A proline set within a helix sits at the heart of this site on HypB, a bacterial hydrogenase maturation factor, beside loops that carry exposed cysteines. Both helices of a 63-residue minibinder reach that proline. Every structure and every effect on binding described here is a computer prediction, not a measurement.

HypB sequence: MKISVVRNILEANERIAEQNRDLFRENALFVINLMSSPGAGKTSLLERTIDALKGELKMGVIEGDIQSSQDAERVAAKGIPVVQINTGGACHLDGNMIRDTFDEFNFKEMDLLIIENVGNLVCPAEFKVGEDFKVMILSVTEGDDKPTKYPLMFHESKVLLVNKLDLLPYVDCSLERIKEDSLKINPDLNIFPISCKTGEGLEAWYAWLREGVKAKRA

Starting binder: DRKRVVELFFDAIRRLQRAYELLMNLERDARRAGNKGMEEAAREGKRRVNDLIQSLAIEFLKL

Backbone model:
Amino acid sequence: MKISVVRNILEANERIAEQNRDLFRENALFVINLMSSPGAGKTSLLERTIDALKGELKMGVIEGDIQSSQDAERVAAKGIPVVQINTGGACHLDGNMIRDTFDEFNFKEMDLLIIENVGNLVCPAEFKVGEDFKVMILSVTEGDDKPTKYPLMFHESKVLLVNKLDLLPYVDCSLERIKEDSLKINPDLNIFPISCKTGEGLEAWYAWLREGVKAKRA
Amino acid sequence: DRKRVVELFFDAIRRLQRAYELLMNLERDARRAGNKGMEEAAREGKRRVNDLIQSLAIEFLKL
């Protein structure tokens, strides 16, 4: 019975995720699902990204964490549409939660939707919500063993952002080991070393987003 | 063969991560119910599942 229950939950979510994906496609909307460990700088990345791109891309944000109501307020202060989901203590977002936000957006007037998932690198790995890609963020302060700790999230993601490069001289972390191990798990992974504090490396991330929006409009 | 080993590895990881999520839910609900014994057992179960995932992933990197 346990296997049947798990299969039914994922199967029901897949149907709704596909409906969401179809709607996003109809509106030429590029959608990313942003994952992180706690404290990796997910909200700082989001703020930097909005500041850099809001003048050229029509953006919206879904915030998936009750504990980040201050984060939602910080993002809302940037002058783009922001909708917060109450997860009820869930460790991941699902397709229904995302769909329930749709009335708050005008997708015809949007280029990019960023879903800020719960700060967890385990639970969200199997749950699609209609997004084009999963994007994960790590920090050098977490060390370099995360590809072996979260292999499924690395396998399912398109982008890895390695944040807090400015701290690399002060921590026990090998960026080369992260890159090597990550690419053994997922050879197609795009890896961007960055610092949200200094701005280092962020232009490659912005370029990736611009190309994703451009490809989605084609 | 190597391709089948890779497929079975990710299938095992998916099932272990599903078990981890169930243990997270068990820990949370046991805590809310005041059941300290089950809360602790679920917490330890999560740790053991993570250790197994990481052990398998370390061997995967040697392929």

Each step makes substitutions in the parent, the best binder so far, and is compared with it.

## Step 1: Serine 55

Q: The binder's S55, on helix 2, makes no lasting contact with HypB. What does S55E do?

A: The variant scores level with the parent, which stays. E55 finds no partner either, probably explaining the tie, although the binder's R14 stops resting against HypB's E126.

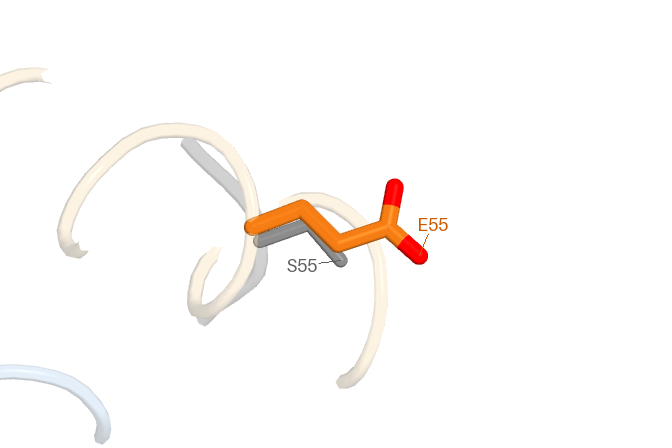
S55E, with the old side chain gray and the new one orange; target residues, blue elsewhere, are too distant to appear. Each close-up shows one of several predicted models, with close polar atoms joined by dashes; the text counts only contacts that most of the models share.

## Step 2: Glutamine 54

Q: On helix 2, Q54 hydrogen-bonds to HypB's D145 and T148 and leans on the latter. How does Q54H compare?

A: It scores about the same and is not kept. Histidine gives up the bond to D145 but bonds to both the side chain and backbone of T148, which may compensate.

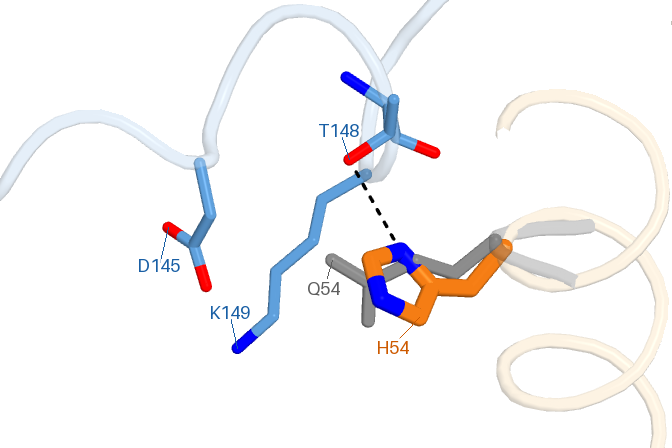
Q54H beside HypB's D145, T148 and K149.

## Step 3: Phenylalanine 10

Q: F10, on helix 1, lies against HypB's H155 and I185. What follows from F10W?

A: This design scores above the parent and replaces it. W10 keeps those neighbours and also reaches the target's P151 and L152, so the larger ring probably buries more of this mostly nonpolar patch.

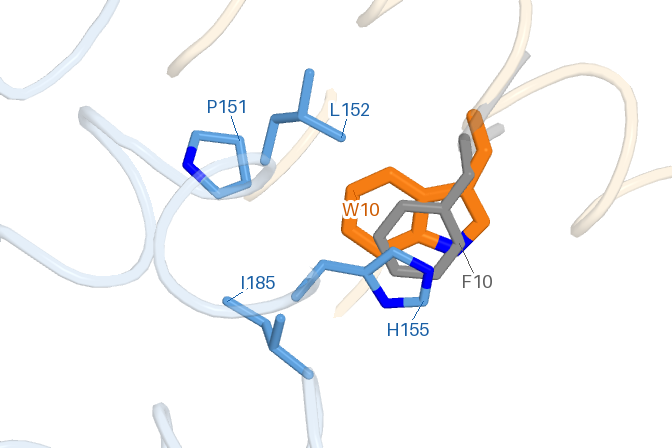
F10W among HypB's P151, L152, H155 and I185.

## Step 4: Methionine 24

Q: Further along helix 1, M24 touches C91 in a HypB loop. Where does M24W score?

A: Above the parent, so W24 is carried forward with W10. The tryptophan still covers C91 and adds a hydrogen bond to the target's G89 backbone. Either the broad ring or the bond could account for the gain.

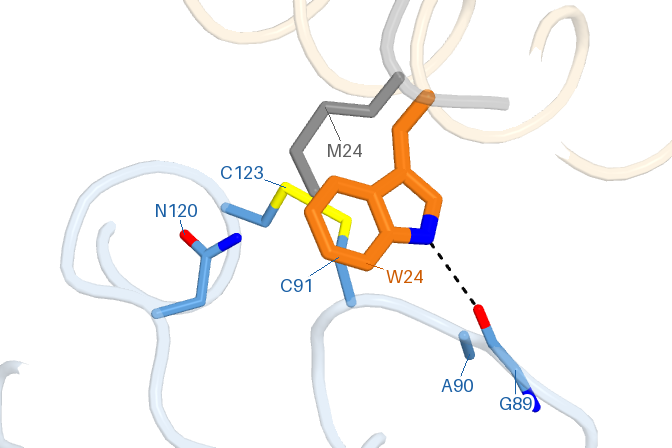
M24W near HypB's G89, C91 and C123.

## Step 5: Glutamate 21

Q: Helix 1's E21 nestles among HypB's C91, H92, C123 and F127, hydrogen-bonding to H92. What happens with E21Y?

A: The two designs score alike, and E21 stays. Tyrosine loses the bond and the contact with C123 while keeping the other neighbours; packing by its ring may make up the difference.

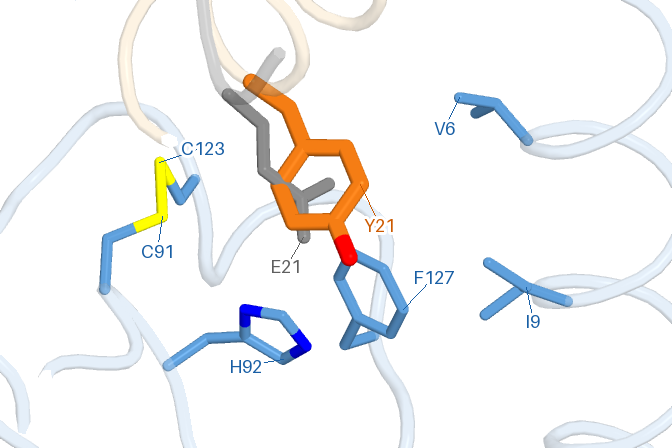
E21Y with HypB's C91, H92, C123 and F127.

## Step 6: Glutamine 17

Q: Q17, midway along helix 1, touches HypB's V122 and L152 and hydrogen-bonds to the V122 backbone. How does Q17L fare?

A: It scores on a par with the parent and is set aside. Leucine touches the same residues without the bond, while the binder's E21 slips off HypB's C123. Nonpolar contact seems an adequate exchange here.

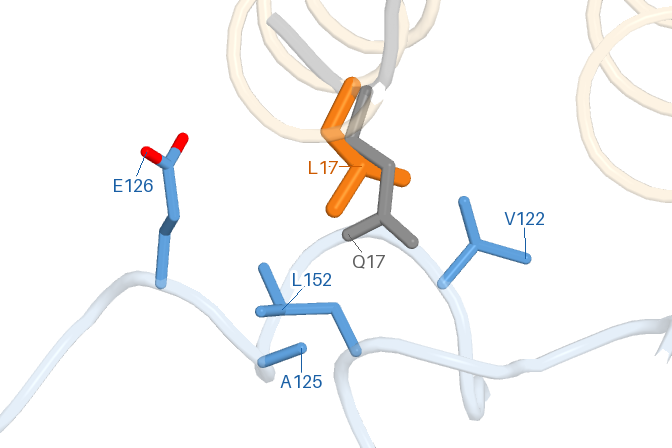
Q17L beside HypB's V122 and L152.

## Step 7: Arginine 18 and leucine 61

Q: R18 on helix 1 only grazes HypB's I9, E126 and F127, while L61 on helix 2 sits against the target's T148, D181, K184 and I185. What comes of R18D/L61K?

A: The pair scores far below the parent and is dropped. The binder can no longer be placed reliably, so there are no new contacts to read. Lysine may be costly to bury in leucine's place, and aspartate may repel E126, but this step cannot separate the two.

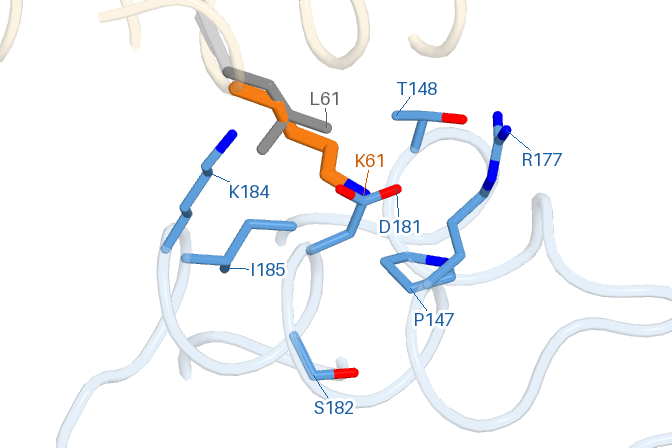
L61K, overlaid on the parent's pose, with HypB's T148, D181, K184 and I185.

## Step 8: Arginine 32

Q: Late in helix 1, R32 hydrogen-bonds to the backbone of HypB's G88. What does reversing its charge with R32E do?

A: The variant scores much like the parent, which remains. E32 has no stable contact with the target, suggesting that the bond, at the rim where water competes, is worth little.

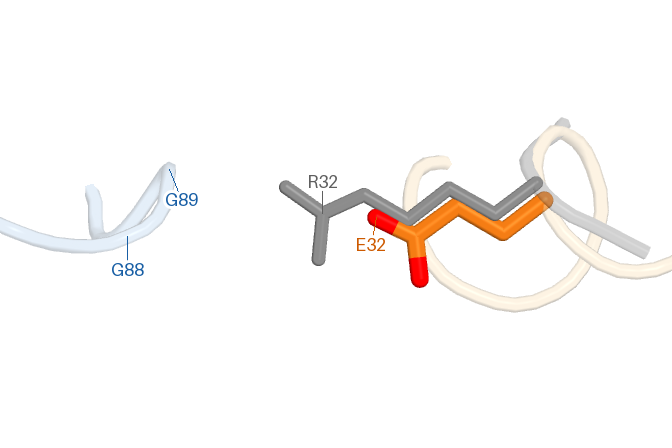
R32E near HypB's G88 and G89.

## Step 9: Arginine 18 and phenylalanine 60

Q: The binder's R18 brushes HypB's I9, E126 and F127, and F60 on helix 2 rests on the target's I185. Where does R18S/F60L land?

A: It scores even with the parent, and neither substitution is kept. S18 just skims E126, L60 has no persistent contact, and the binder's E21 stops packing against HypB's H92. Both substituted positions appear to be secondary.

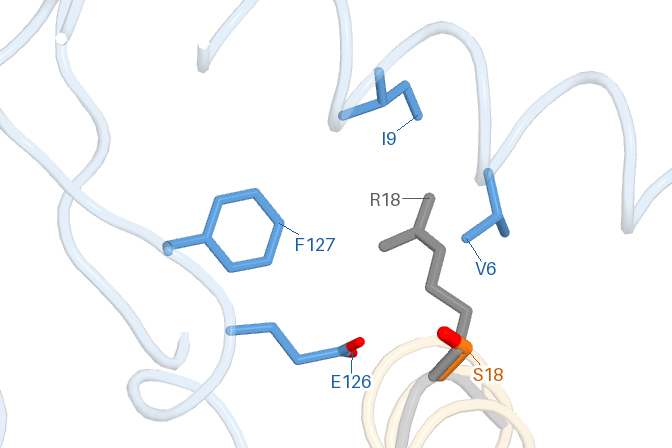
R18S with HypB's I9, E126 and F127.

## Step 10: Tryptophan 24

Q: The binder's W24 covers HypB's C91 and bonds to the G89 backbone. What is the effect of W24Y?

A: There is no real change in how it scores, and W24 stays. Tyrosine lies against C91 without the bond, and the binder's E21 again loses its packing with HypB's H92. This suggests that the aromatic ring matters more than the bond to G89.

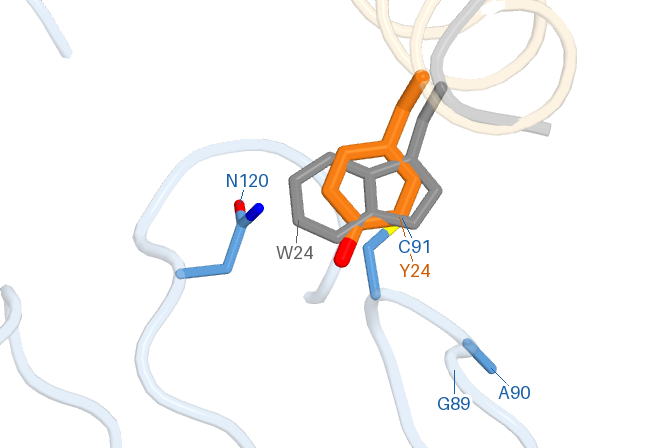
W24Y beside HypB's G89, A90 and C91.

## Step 11: Glutamine 17 again

Q: The binder's Q17 still bonds to HypB's V122 backbone and touches V122 and L152. How does Q17F compare?

A: It scores about equal to the parent and is not adopted. The ring keeps both neighbours and adds the target's A125, Y150 and P151, while the binder's I13 gains contact with L152. These extra contacts do not explain the tie.

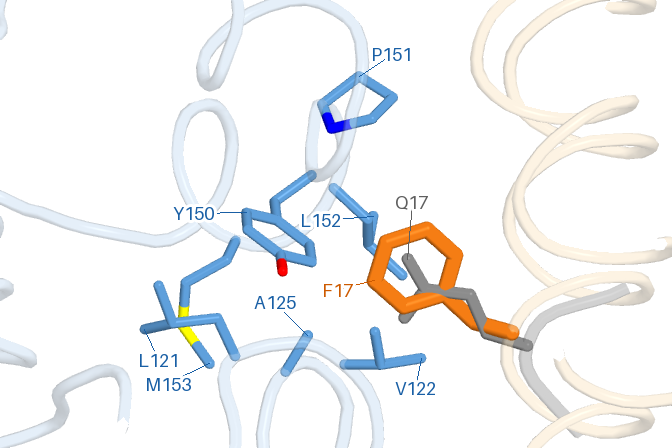
Q17F among HypB's V122, A125, Y150, P151 and L152.

## Step 12: Leucine 61

Q: The binder's L61 fits against HypB's T148, D181, K184 and I185. What does L61E bring?

A: A design that scores far below the parent, so leucine stays. E61 loses I185 and puts its negative charge close to that of D181. Repulsion and lost hydrophobic packing probably both contribute.

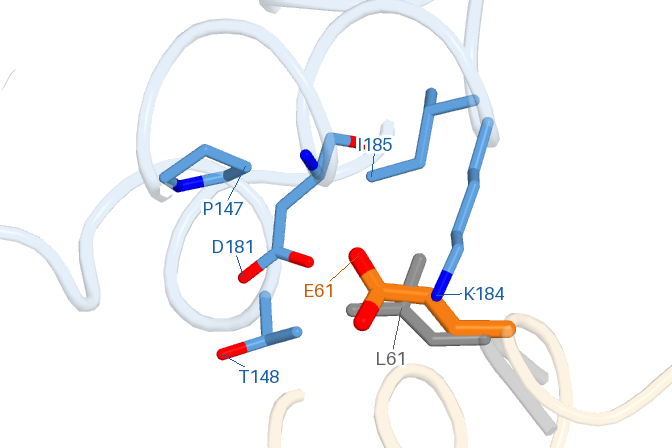
L61E with HypB's T148, D181, K184 and I185.

## Step 13: Arginine 14 and leucine 61

Q: R14 on helix 1 forms a salt bridge with HypB's E156 and lies along its E126 and L152. The binder's L61 meets the target's T148, D181, K184 and I185. What about R14V/L61S?

A: This variant scores far below the parent and is discarded. V14 retains only L152, S61 hardly reaches K184, and the binder's F60 comes away from I185. The lost salt bridge may matter, but given L61E, removing the leucine could explain much of the fall.

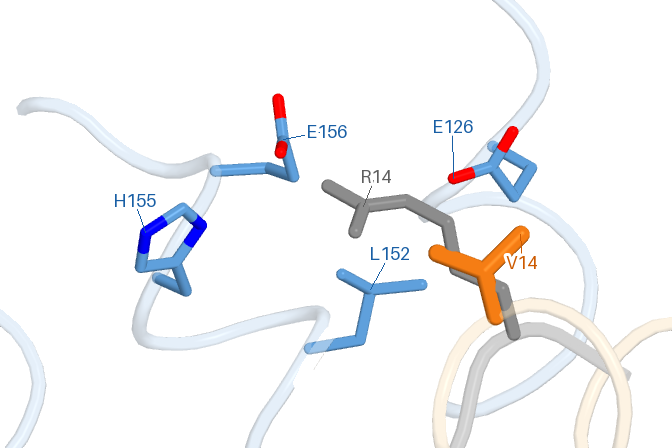
R14V near HypB's E126, L152 and E156.

## Step 14: Glutamine 17 and asparagine 50

Q: The binder's Q17 touches HypB's V122 and L152 and bonds to the V122 backbone, while N50 on helix 2 only brushes V122. How does Q17T/N50E fare?

A: It scores above the parent, and both substitutions are carried forward. T17 keeps both neighbours without the bond, E50 lightly touches HypB's V122 and K149, and the binder's I13 now reaches L152. The smaller threonine may let the helix settle, or glutamate may feel the charge of K149, but neither can be credited alone.

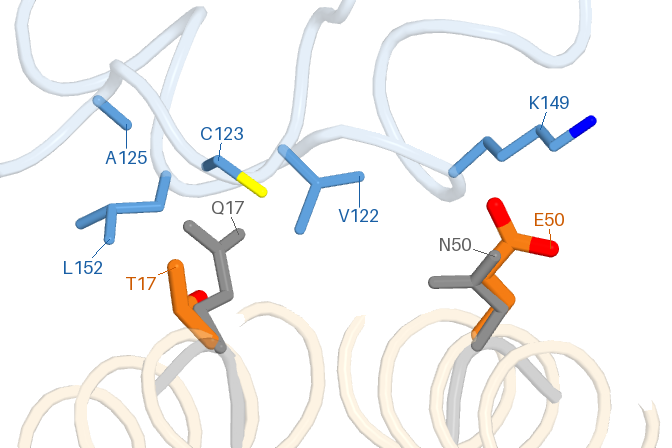
Q17T/N50E with HypB's V122, K149 and L152.

## Step 15: Arginine 32 again

Q: In this parent, R32 still bonds to HypB's G88 backbone. What does R32N change?

A: Very little: it scores alongside the parent, and R32 is retained. N32 holds no regular contact, while the binder's R18 picks up HypB's L10. As with R32E, the bond seems dispensable.

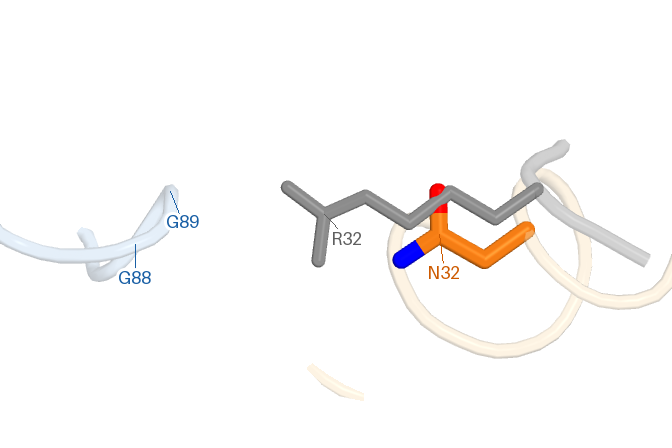
R32N near HypB's G88 and G89.

## Step 16: Glutamine 54 again

Q: The binder's Q54 bonds to HypB's D145 and T148 and now leans on K149 as well as T148. Where does Q54L score?

A: Below the parent, so glutamine stays. Leucine touches only T148, and its side chain cannot hydrogen-bond. Since histidine keeps some bonding and is tolerated, this spot probably favors a polar partner.

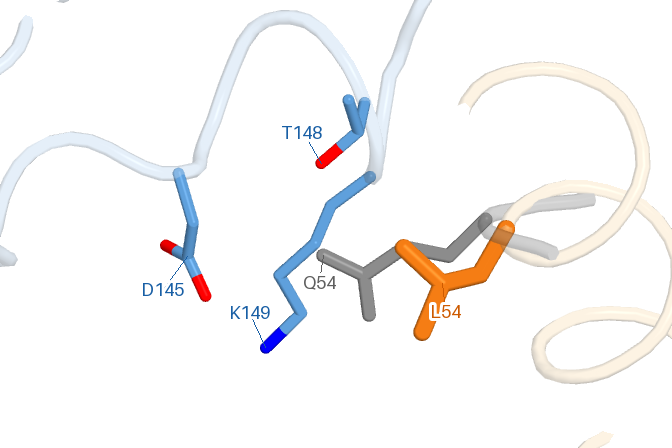
Q54L beside HypB's D145, T148 and K149.

## Step 17: Tryptophan 24 again

Q: The binder's W24 lies over HypB's C91 and bonds to the G89 backbone. What results from W24I?

A: The variant scores below the parent and is not kept. Isoleucine touches C91 without the bond, and the binder's Y20 loses HypB's C123. Tyrosine also lacks that bond yet holds level, so the missing flat ring is the likelier cause.

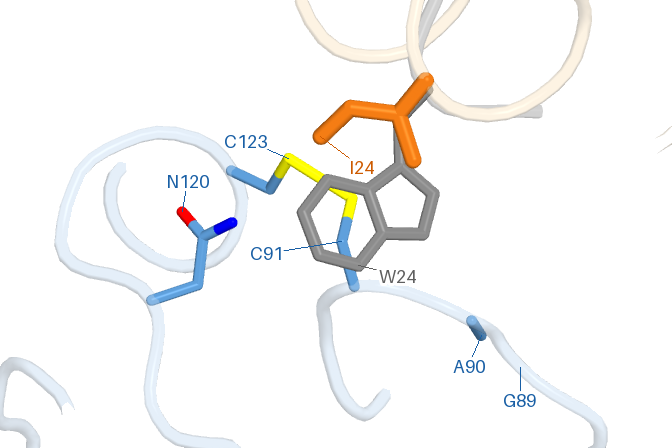
W24I with HypB's G89, C91 and C123.

## What HypB wants from a binder

The best design carries F10W/Q17T/M24W/N50E. It scores far above the start, and its interface is predicted with confidence.

Final binder: DRKRVVELFWDAIRRLTRAYELLWNLERDARRAGNKGMEEAAREGKRRVEDLIQSLAIEFLKL

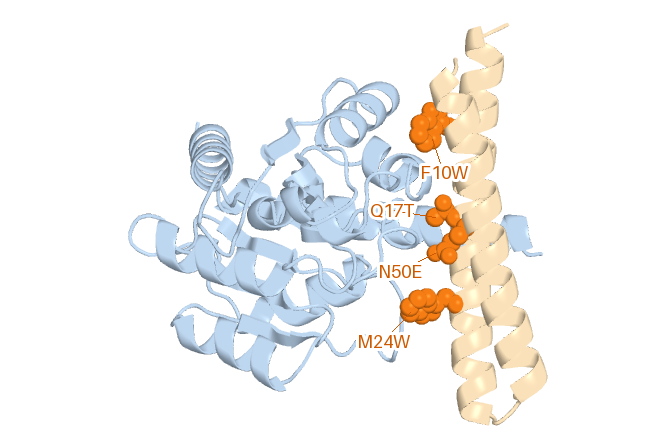
The final complex, with HypB pale blue, the binder pale orange and the side chains of F10W/Q17T/M24W/N50E as orange spheres.

On helix 1, the predictions favor broad aromatic side chains: tryptophan at position 10, against HypB's P151, L152, H155 and I185, and tryptophan or tyrosine at 24, over its C91. Between them, the binder's R14 forms salt bridges with the target's E126 and E156, though its value is never tested alone.

On helix 2, they favor a hydrogen-bonding glutamine or histidine at 54, facing HypB's T148, and a hydrophobic leucine at 61, against its I185. The binder's T17 and E50 are favored as a pair. Binder positions 17, 21, 32 and 55 tolerate the single substitutions tried, and R18S/F60L is tolerated too.

For predicted binding, the main thing to avoid is a charged or small polar residue at 61, most clearly an acid beside HypB's D181. Leucine at 54 and methionine or isoleucine at 24 are also disfavored.